# What a Micromonospora carrier domain asks of a minibinder

The target is a carrier domain-containing protein from an unclassified Micromonospora. The sequence shown may be one domain of a longer protein.

Target: MTKSLDIRNTSELQSWLRERIAFYLDQPADTIDPDTELTHYGMNSVYAVSLLADLETKLGVEIDYMQATWGYPTVNKLVEYLEALPANREGE

The binder is a 93-residue helical minibinder, and this was the first working design.

Starting binder: SMLADFFRRVKSYKRPVRKIALTYFYVKYVKETGMYEIAEDVIEMVKEIFRDEGLDDAIDELEEAVGEAGGDEESILDAAAEVAVRVYERLRQ

Every structure and every binding effect described here was computed by a model; none was measured in a laboratory.

## The site

The binder sits against a compact patch of the target. Its middle is largely nonpolar: V46 and V49 on one helix, with Y65 and M66 nearby. N44 and S45 form a polar edge, while E56, E62 and D64 supply negative charge.

In the starting design, helix 2 of the binder did much of the work. Its F25 packed against S45, V49, Y65, M66 and T69, its R18 formed a salt bridge with E56 and a hydrogen bond with Y65, and its E32 hydrogen-bonded to S45. Helix 1 brought F6 to V46, and helix 5 brought Y88 and R92 to D64.

## Helix 3 and the center of helix 2

The first variant was E53->L. Binder residue E53 lies in helix 3 and had no steady contact with the target, so this mutation swapped a charged side chain for a greasy one away from the interface. If E53->L were made, binding to the target would probably be compromised, so the working design stayed as it was. L53 made no steady contact either. Elsewhere, binder R18 lost its hydrogen bond to target Y65, and Y24 lost its packing on W70. Those losses may account for the weaker prediction, but the contacts don't show how position 53 would cause them.

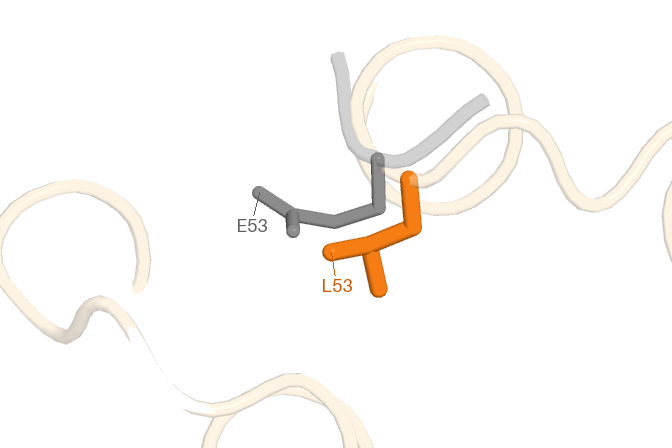
Close-up of E53->L, with the old side chain in gray and the new one in orange; no target residue (blue) is close enough to be drawn. Each close-up shows one of several predicted models, with close polar atoms joined by dashes; only those that persist from model to model count as bonds in the text.

The next variant, F25->K + E32->G, changed two helix 2 residues in direct contact with the target. F25 filled the nonpolar center of the site, and E32 hydrogen-bonded through its side chain to both the backbone and the side chain of S45. With F25->K + E32->G, the binder was predicted to grip the target much worse, and neither mutation was kept. The model could not place this complex reliably, so there are no new contacts to read. A charged lysine probably suits the nonpolar center poorly, and glycine has no side chain to reach S45, but the pair can't be separated here.

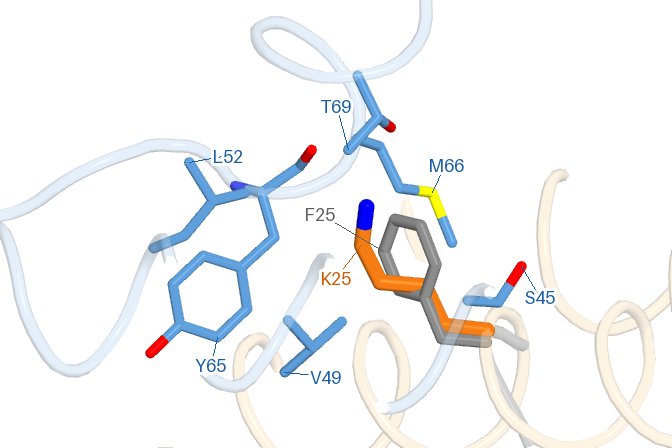
Close-up of F25->K laid onto the earlier design's pose, with target residues S45, V49, L52, Y65, M66 and T69.

## The loop after helix 1, and F25 again

Y13 sits in the loop between helices 1 and 2, where it hydrogen-bonded to target Y65. The variant Y13->E replaced this aromatic residue with a negatively charged one. Should the binder carry Y13->E, its predicted affinity for the target will rise, and E13 became part of the working design. The new glutamate made no steady contact of its own. The gains appeared elsewhere: M2 now packed on V46, F6 reached V49 as well as V46, and R18 packed on Y65. A slightly different fit of the binder may be behind the improvement, though the contacts don't explain why a glutamate here would bring it about.

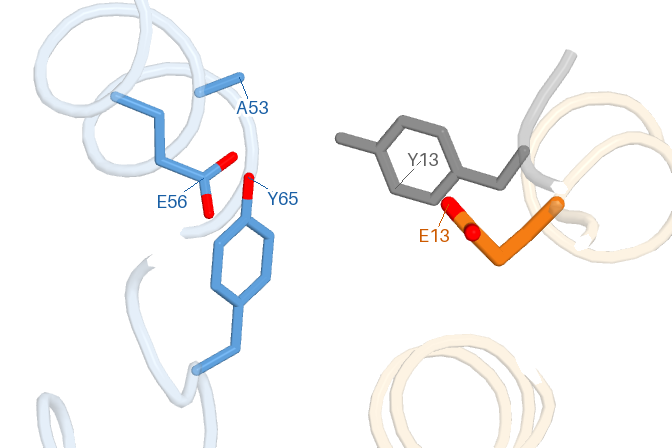
Close-up of Y13->E, with target residues A53, E56 and Y65.

F25->W then tested a larger aromatic side chain at the center of helix 2. In the working design, F25 packed on S45, V49, Y65 and T69. Computed for F25->W: much weaker binding to the target, so F25 remained. W25 still packed on S45, V49 and T69, and its side chain hydrogen-bonded to the backbone of Y65 instead of packing there. Binder R9 even gained a hydrogen bond to S50. As most of the contacts survived, the likeliest problem is size: the bulkier tryptophan may fit this spot less comfortably than phenylalanine.

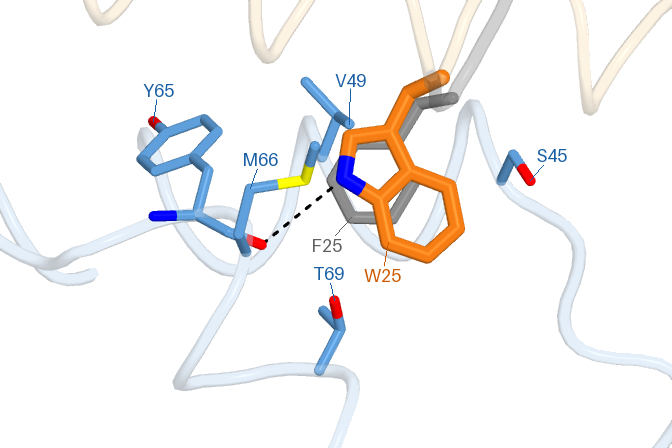
Close-up of F25->W, with target residues S45, V49, Y65, M66 and T69.

## Helices 1 and 5, and the M66 side

The variant M2->L + R9->S + V85->I + Y88->W touched both outer helices. In helix 1, M2 packed on V46 and R9 on V49. In helix 5, V85 packed on W70, while Y88 hydrogen-bonded to D64 and packed on D64 and M66. If M2->L + R9->S + V85->I + Y88->W were made, predicted binding would probably be compromised, and all four mutations were dropped. L2 and I85 kept their predecessors' contacts, but S9 lost V49, and W88 kept only M66. The lost link to the charged D64 is a plausible cause, yet four changes at once leave the blame unassigned.

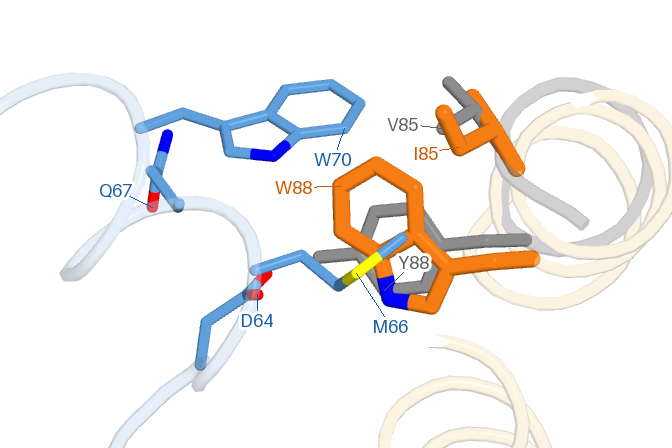
Close-up of Y88->W and V85->I, with target residues D64, M66, Q67 and W70.

S12->A + A21->T paired a position in helix 1 that had no steady target contact with one in helix 2 where a small alanine packed on M66. With S12->A + A21->T, the binder was predicted to grip the target better, and both mutations were carried forward. A12 still touched nothing on the target, while T21 packed on both Y65 and M66. The slightly larger threonine may cover more of the surface there, although the pair was never split.

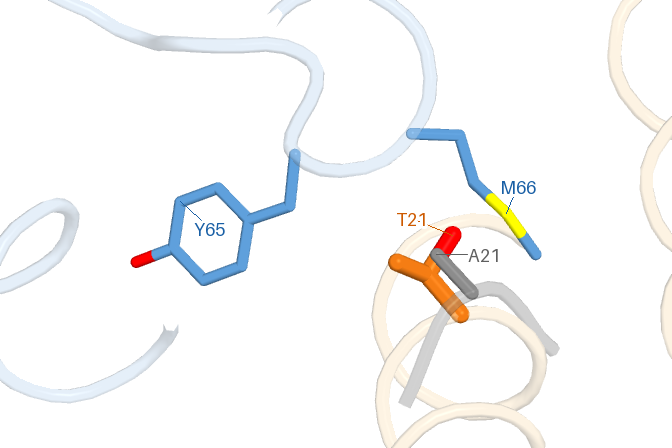
Close-up of A21->T, with target residues Y65 and M66.

## Helix 3 revisited, and the length of helix 2

E53->L came up again, now on a working design that carried E13, A12 and T21. E53 still had no steady target contact. Should the binder carry E53->L on this background, its predicted affinity for the target will hold steady, and E53 was retained. L53 was as far from the target as before, and this time no contacts were lost elsewhere. That fits a position whose influence is indirect and depends on the rest of the design.

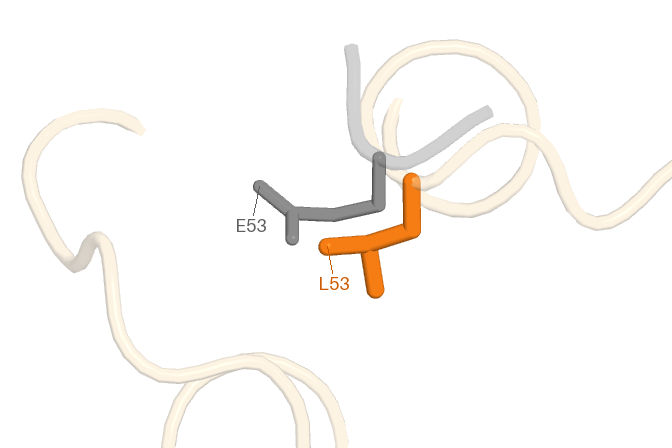
Close-up of E53->L on the later working design; no target residue is close enough to be drawn.

The variant R18->Y + F25->D + Y29->R + E32->Q rewrote four contact residues along helix 2. R18 held E56 by a salt bridge, hydrogen-bonded to Y65 and to the backbone of I63, and packed on Y65. F25 filled the center, Y29 packed on N44 and V46, and E32 both packed on N44 and S45 and hydrogen-bonded to S45. Computed for R18->Y + F25->D + Y29->R + E32->Q: much weaker binding to the target, and the working design was unchanged. The model had no dependable placement for the complex, so the new contacts are unknown. Putting a charged aspartate in the nonpolar center and removing the positive charge facing E56 could each do harm, but their shares can't be told apart.

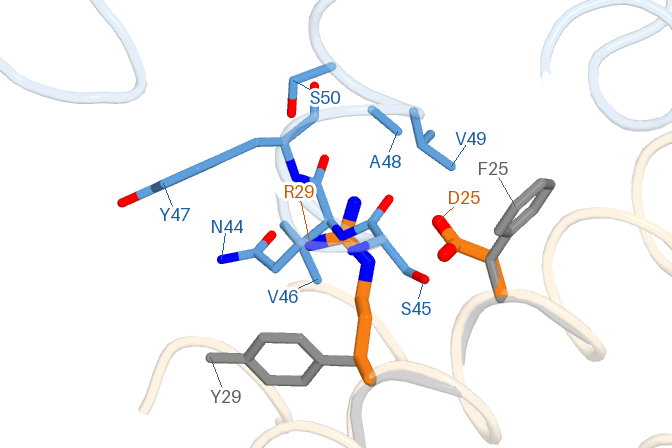
Close-up of F25->D and Y29->R laid onto the earlier design's pose, with target residues N44, S45, V46, Y47, A48, V49 and S50.

F25->W + V85->L combined the tryptophan seen earlier with a longer aliphatic side chain in helix 5, where V85 packed on W70. If F25->W + V85->L were made, predicted binding would probably be badly compromised, so neither was adopted. W25 kept S45 and V49 but lost Y65 and T69, and L85 packed on M66 rather than W70. The result agrees with the single F25->W variant, again suggesting that tryptophan is too bulky here; the effect of V85->L alone remains unknown.

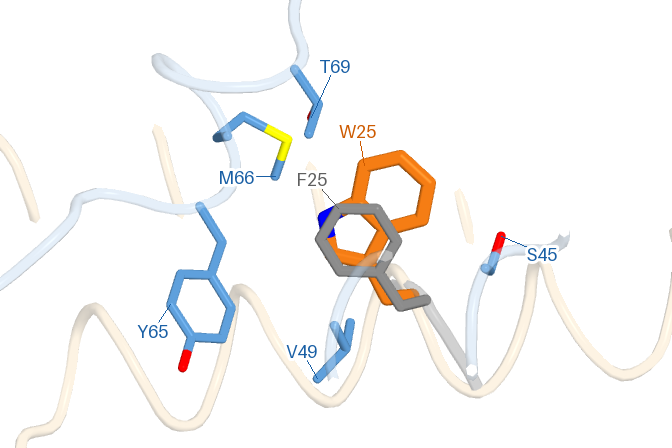
Close-up of F25->W, with target residues S45, V49, Y65, M66 and T69.

## The arginines and the helix 1 face

R9->E + R18->G removed two positive charges. R9 made only marginal contact with V49 and S50, whereas R18 had its full set of contacts with E56, I63 and Y65. With R9->E + R18->G, the binder was predicted to grip the target much worse, and both arginines stayed. No trustworthy pose came out of the model. Glycine cannot replace any of R18's side-chain contacts, which makes that loss a reasonable suspect, though R9->E may have contributed.

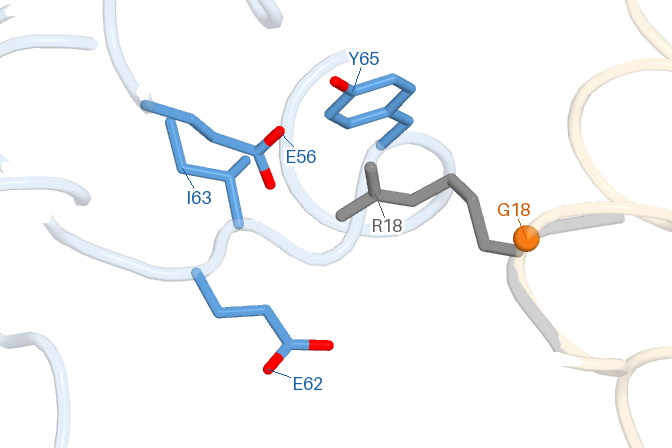
Close-up of R18->G laid onto the earlier design's pose, with target residues E56, E62, I63 and Y65.

F6->E + R9->F + F25->K + Y88->F spread its changes over three helices. F6 packed on V46 and V49, R9 lightly touched V49 and S50, F25 sat in the center, and Y88 bonded to D64 and packed on D64 and M66. Should the binder carry F6->E + R9->F + F25->K + Y88->F, its predicted affinity for the target will fall sharply, and none of the four was kept. Once more, the complex could not be placed with confidence. Two charged side chains replacing phenylalanines on a nonpolar surface are the likeliest trouble, but the variant doesn't isolate either.

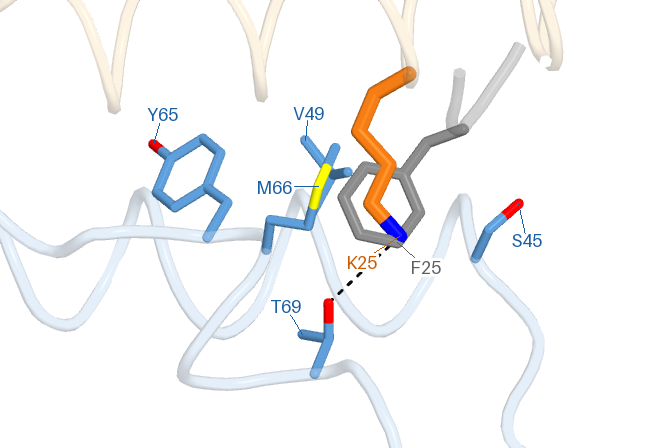
Close-up of F25->K, with target residues S45, V49, Y65, M66 and T69.

## The polar edge and the residues behind it

Y29->R + E32->N changed two helix 2 neighbors near the target's N44 and S45. Y29 packed on N44 and V46, and E32 packed on N44 and S45 while hydrogen-bonding to S45. Computed for Y29->R + E32->N: much weaker binding to the target, so the working design kept Y29 and E32. R29 still packed on N44 and V46, but N32 had no steady contact at all. The shorter, uncharged asparagine probably could not stand in for glutamate, although this pair alone doesn't clear R29.

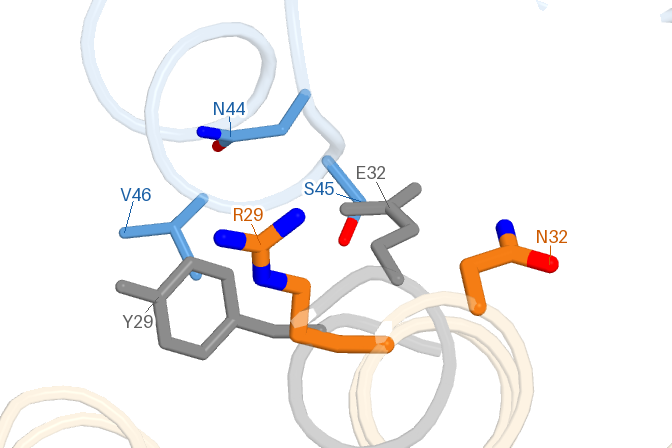
Close-up of Y29->R and E32->N, with target residues N44, S45 and V46.

V17->L lengthened an aliphatic side chain in helix 2 that had no steady contact with the target. If V17->L were made, predicted binding would probably be untouched, and V17 was left in place. L17 made no steady contact either. Binder R92 did lose its salt bridge with D64, which suggests that this link adds little to the prediction.

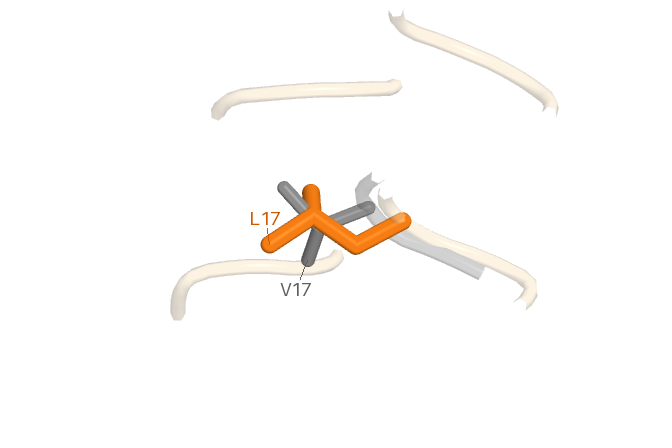
Close-up of V17->L; no target residue is close enough to be drawn.

F6->L + T33->I + A58->G + R92->V mixed two contact positions with two others. F6 packed on V46 and V49, and R92 held D64 by a salt bridge; T33 in helix 2 and A58 in helix 4 had no steady target contact. With F6->L + T33->I + A58->G + R92->V, the binder was predicted to grip the target better, and all four mutations joined the working design. L6 packed on the same two valines, as a nonpolar leucine plausibly would. V92 made no steady contact, and neither did I33 or G58. The contacts don't show where the gain came from, only that it came despite the lost salt bridge.

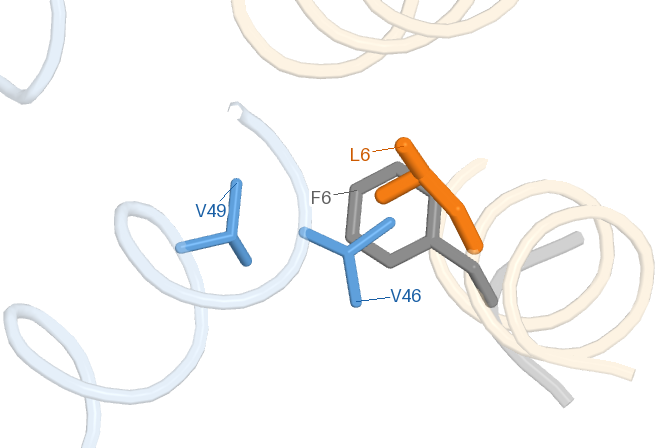
Close-up of F6->L, with target residues V46 and V49.

## E32 at the target's S45

E32->N now appeared alone. In the working design, E32 still packed on N44 and S45 and hydrogen-bonded to the backbone and side chain of S45. Should the binder carry E32->N, its predicted affinity for the target will fall sharply, so E32 remained. N32 only grazed N44, and the bonds to S45 were gone. Asparagine is polar but shorter than glutamate and uncharged, which may be why it falls short.

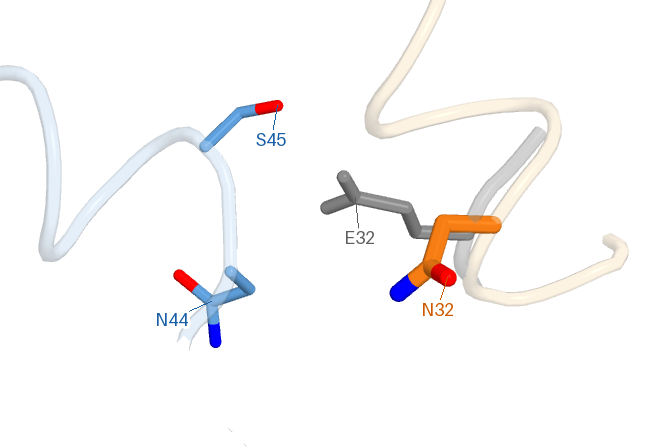
Close-up of E32->N, with target residues N44 and S45.

E32->P put proline at the same position, in place of the same packing and hydrogen bonds. Computed for E32->P: much weaker binding to the target, and the mutation was not adopted. P32 had no steady target contact. Its nonpolar side chain cannot form the hydrogen bonds that glutamate made to S45.

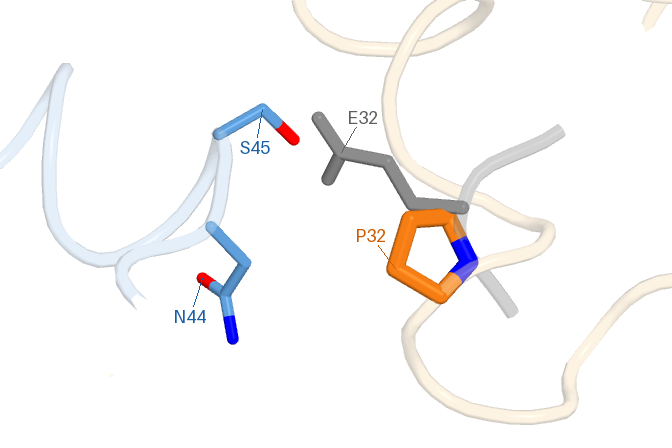
Close-up of E32->P, with target residues N44 and S45.

## The final design

The best design overall was the one carrying Y13->E, S12->A + A21->T, and F6->L + T33->I + A58->G + R92->V. Its predicted binding was much stronger than the starting design's.

Final binder: SMLADLFRRVKAEKRPVRKITLTYFYVKYVKEIGMYEIAEDVIEMVKEIFRDEGLDDGIDELEEAVGEAGGDEESILDAAAEVAVRVYERLVQ

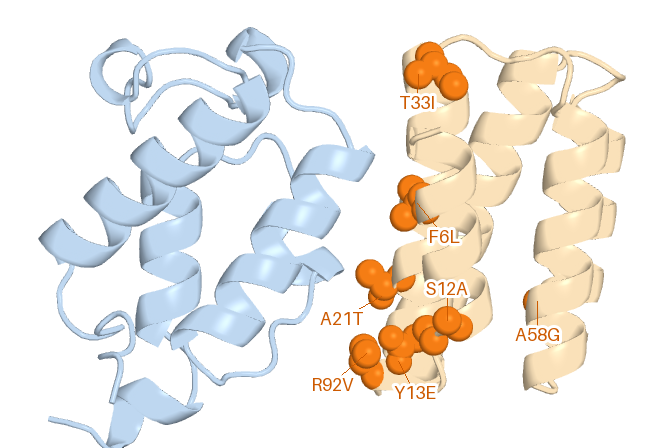
The whole final complex, with the target in pale blue, the binder in pale orange, and the side chains that differ from the start shown as orange spheres.

## What this target wants from a binder

The predictions favor a phenylalanine at binder position 25, set against S45, V49, Y65 and T69. Tryptophan alone was much weaker there, and every variant with a charged residue at 25 also did badly, though always alongside other changes.

They favor glutamate at 32 just as clearly. Asparagine and proline each failed on their own as the S45 hydrogen bonds disappeared. Glycine and glutamine appeared only in groups, so their own effects are open.

R18 looks valuable for its links to E56, I63 and Y65, but it was only ever changed together with other residues. The same caution covers Y29 beside N44 and V46, and Y88 beside D64 and M66. At position 6, facing V46 and V49, a nonpolar side chain seems suitable: leucine was part of a favorable group, glutamate of a very unfavorable one. Threonine at 21, near Y65 and M66, also came with a gain, shared with S12->A.

Not every contact deserves protection. Y13->E improved the prediction on its own while giving up a hydrogen bond to Y65, and the R92 salt bridge with D64 was lost without apparent cost. Away from the interface, V17->L changed little, and E53->L hurt in one background but not in another, so such positions are best judged again as the design changes.

In short, the predictions favor a snug aromatic center, a glutamate for S45 and nonpolar packing on the valines. They advise against extra bulk or charge at the center and against shortening or removing the side chain that reaches S45.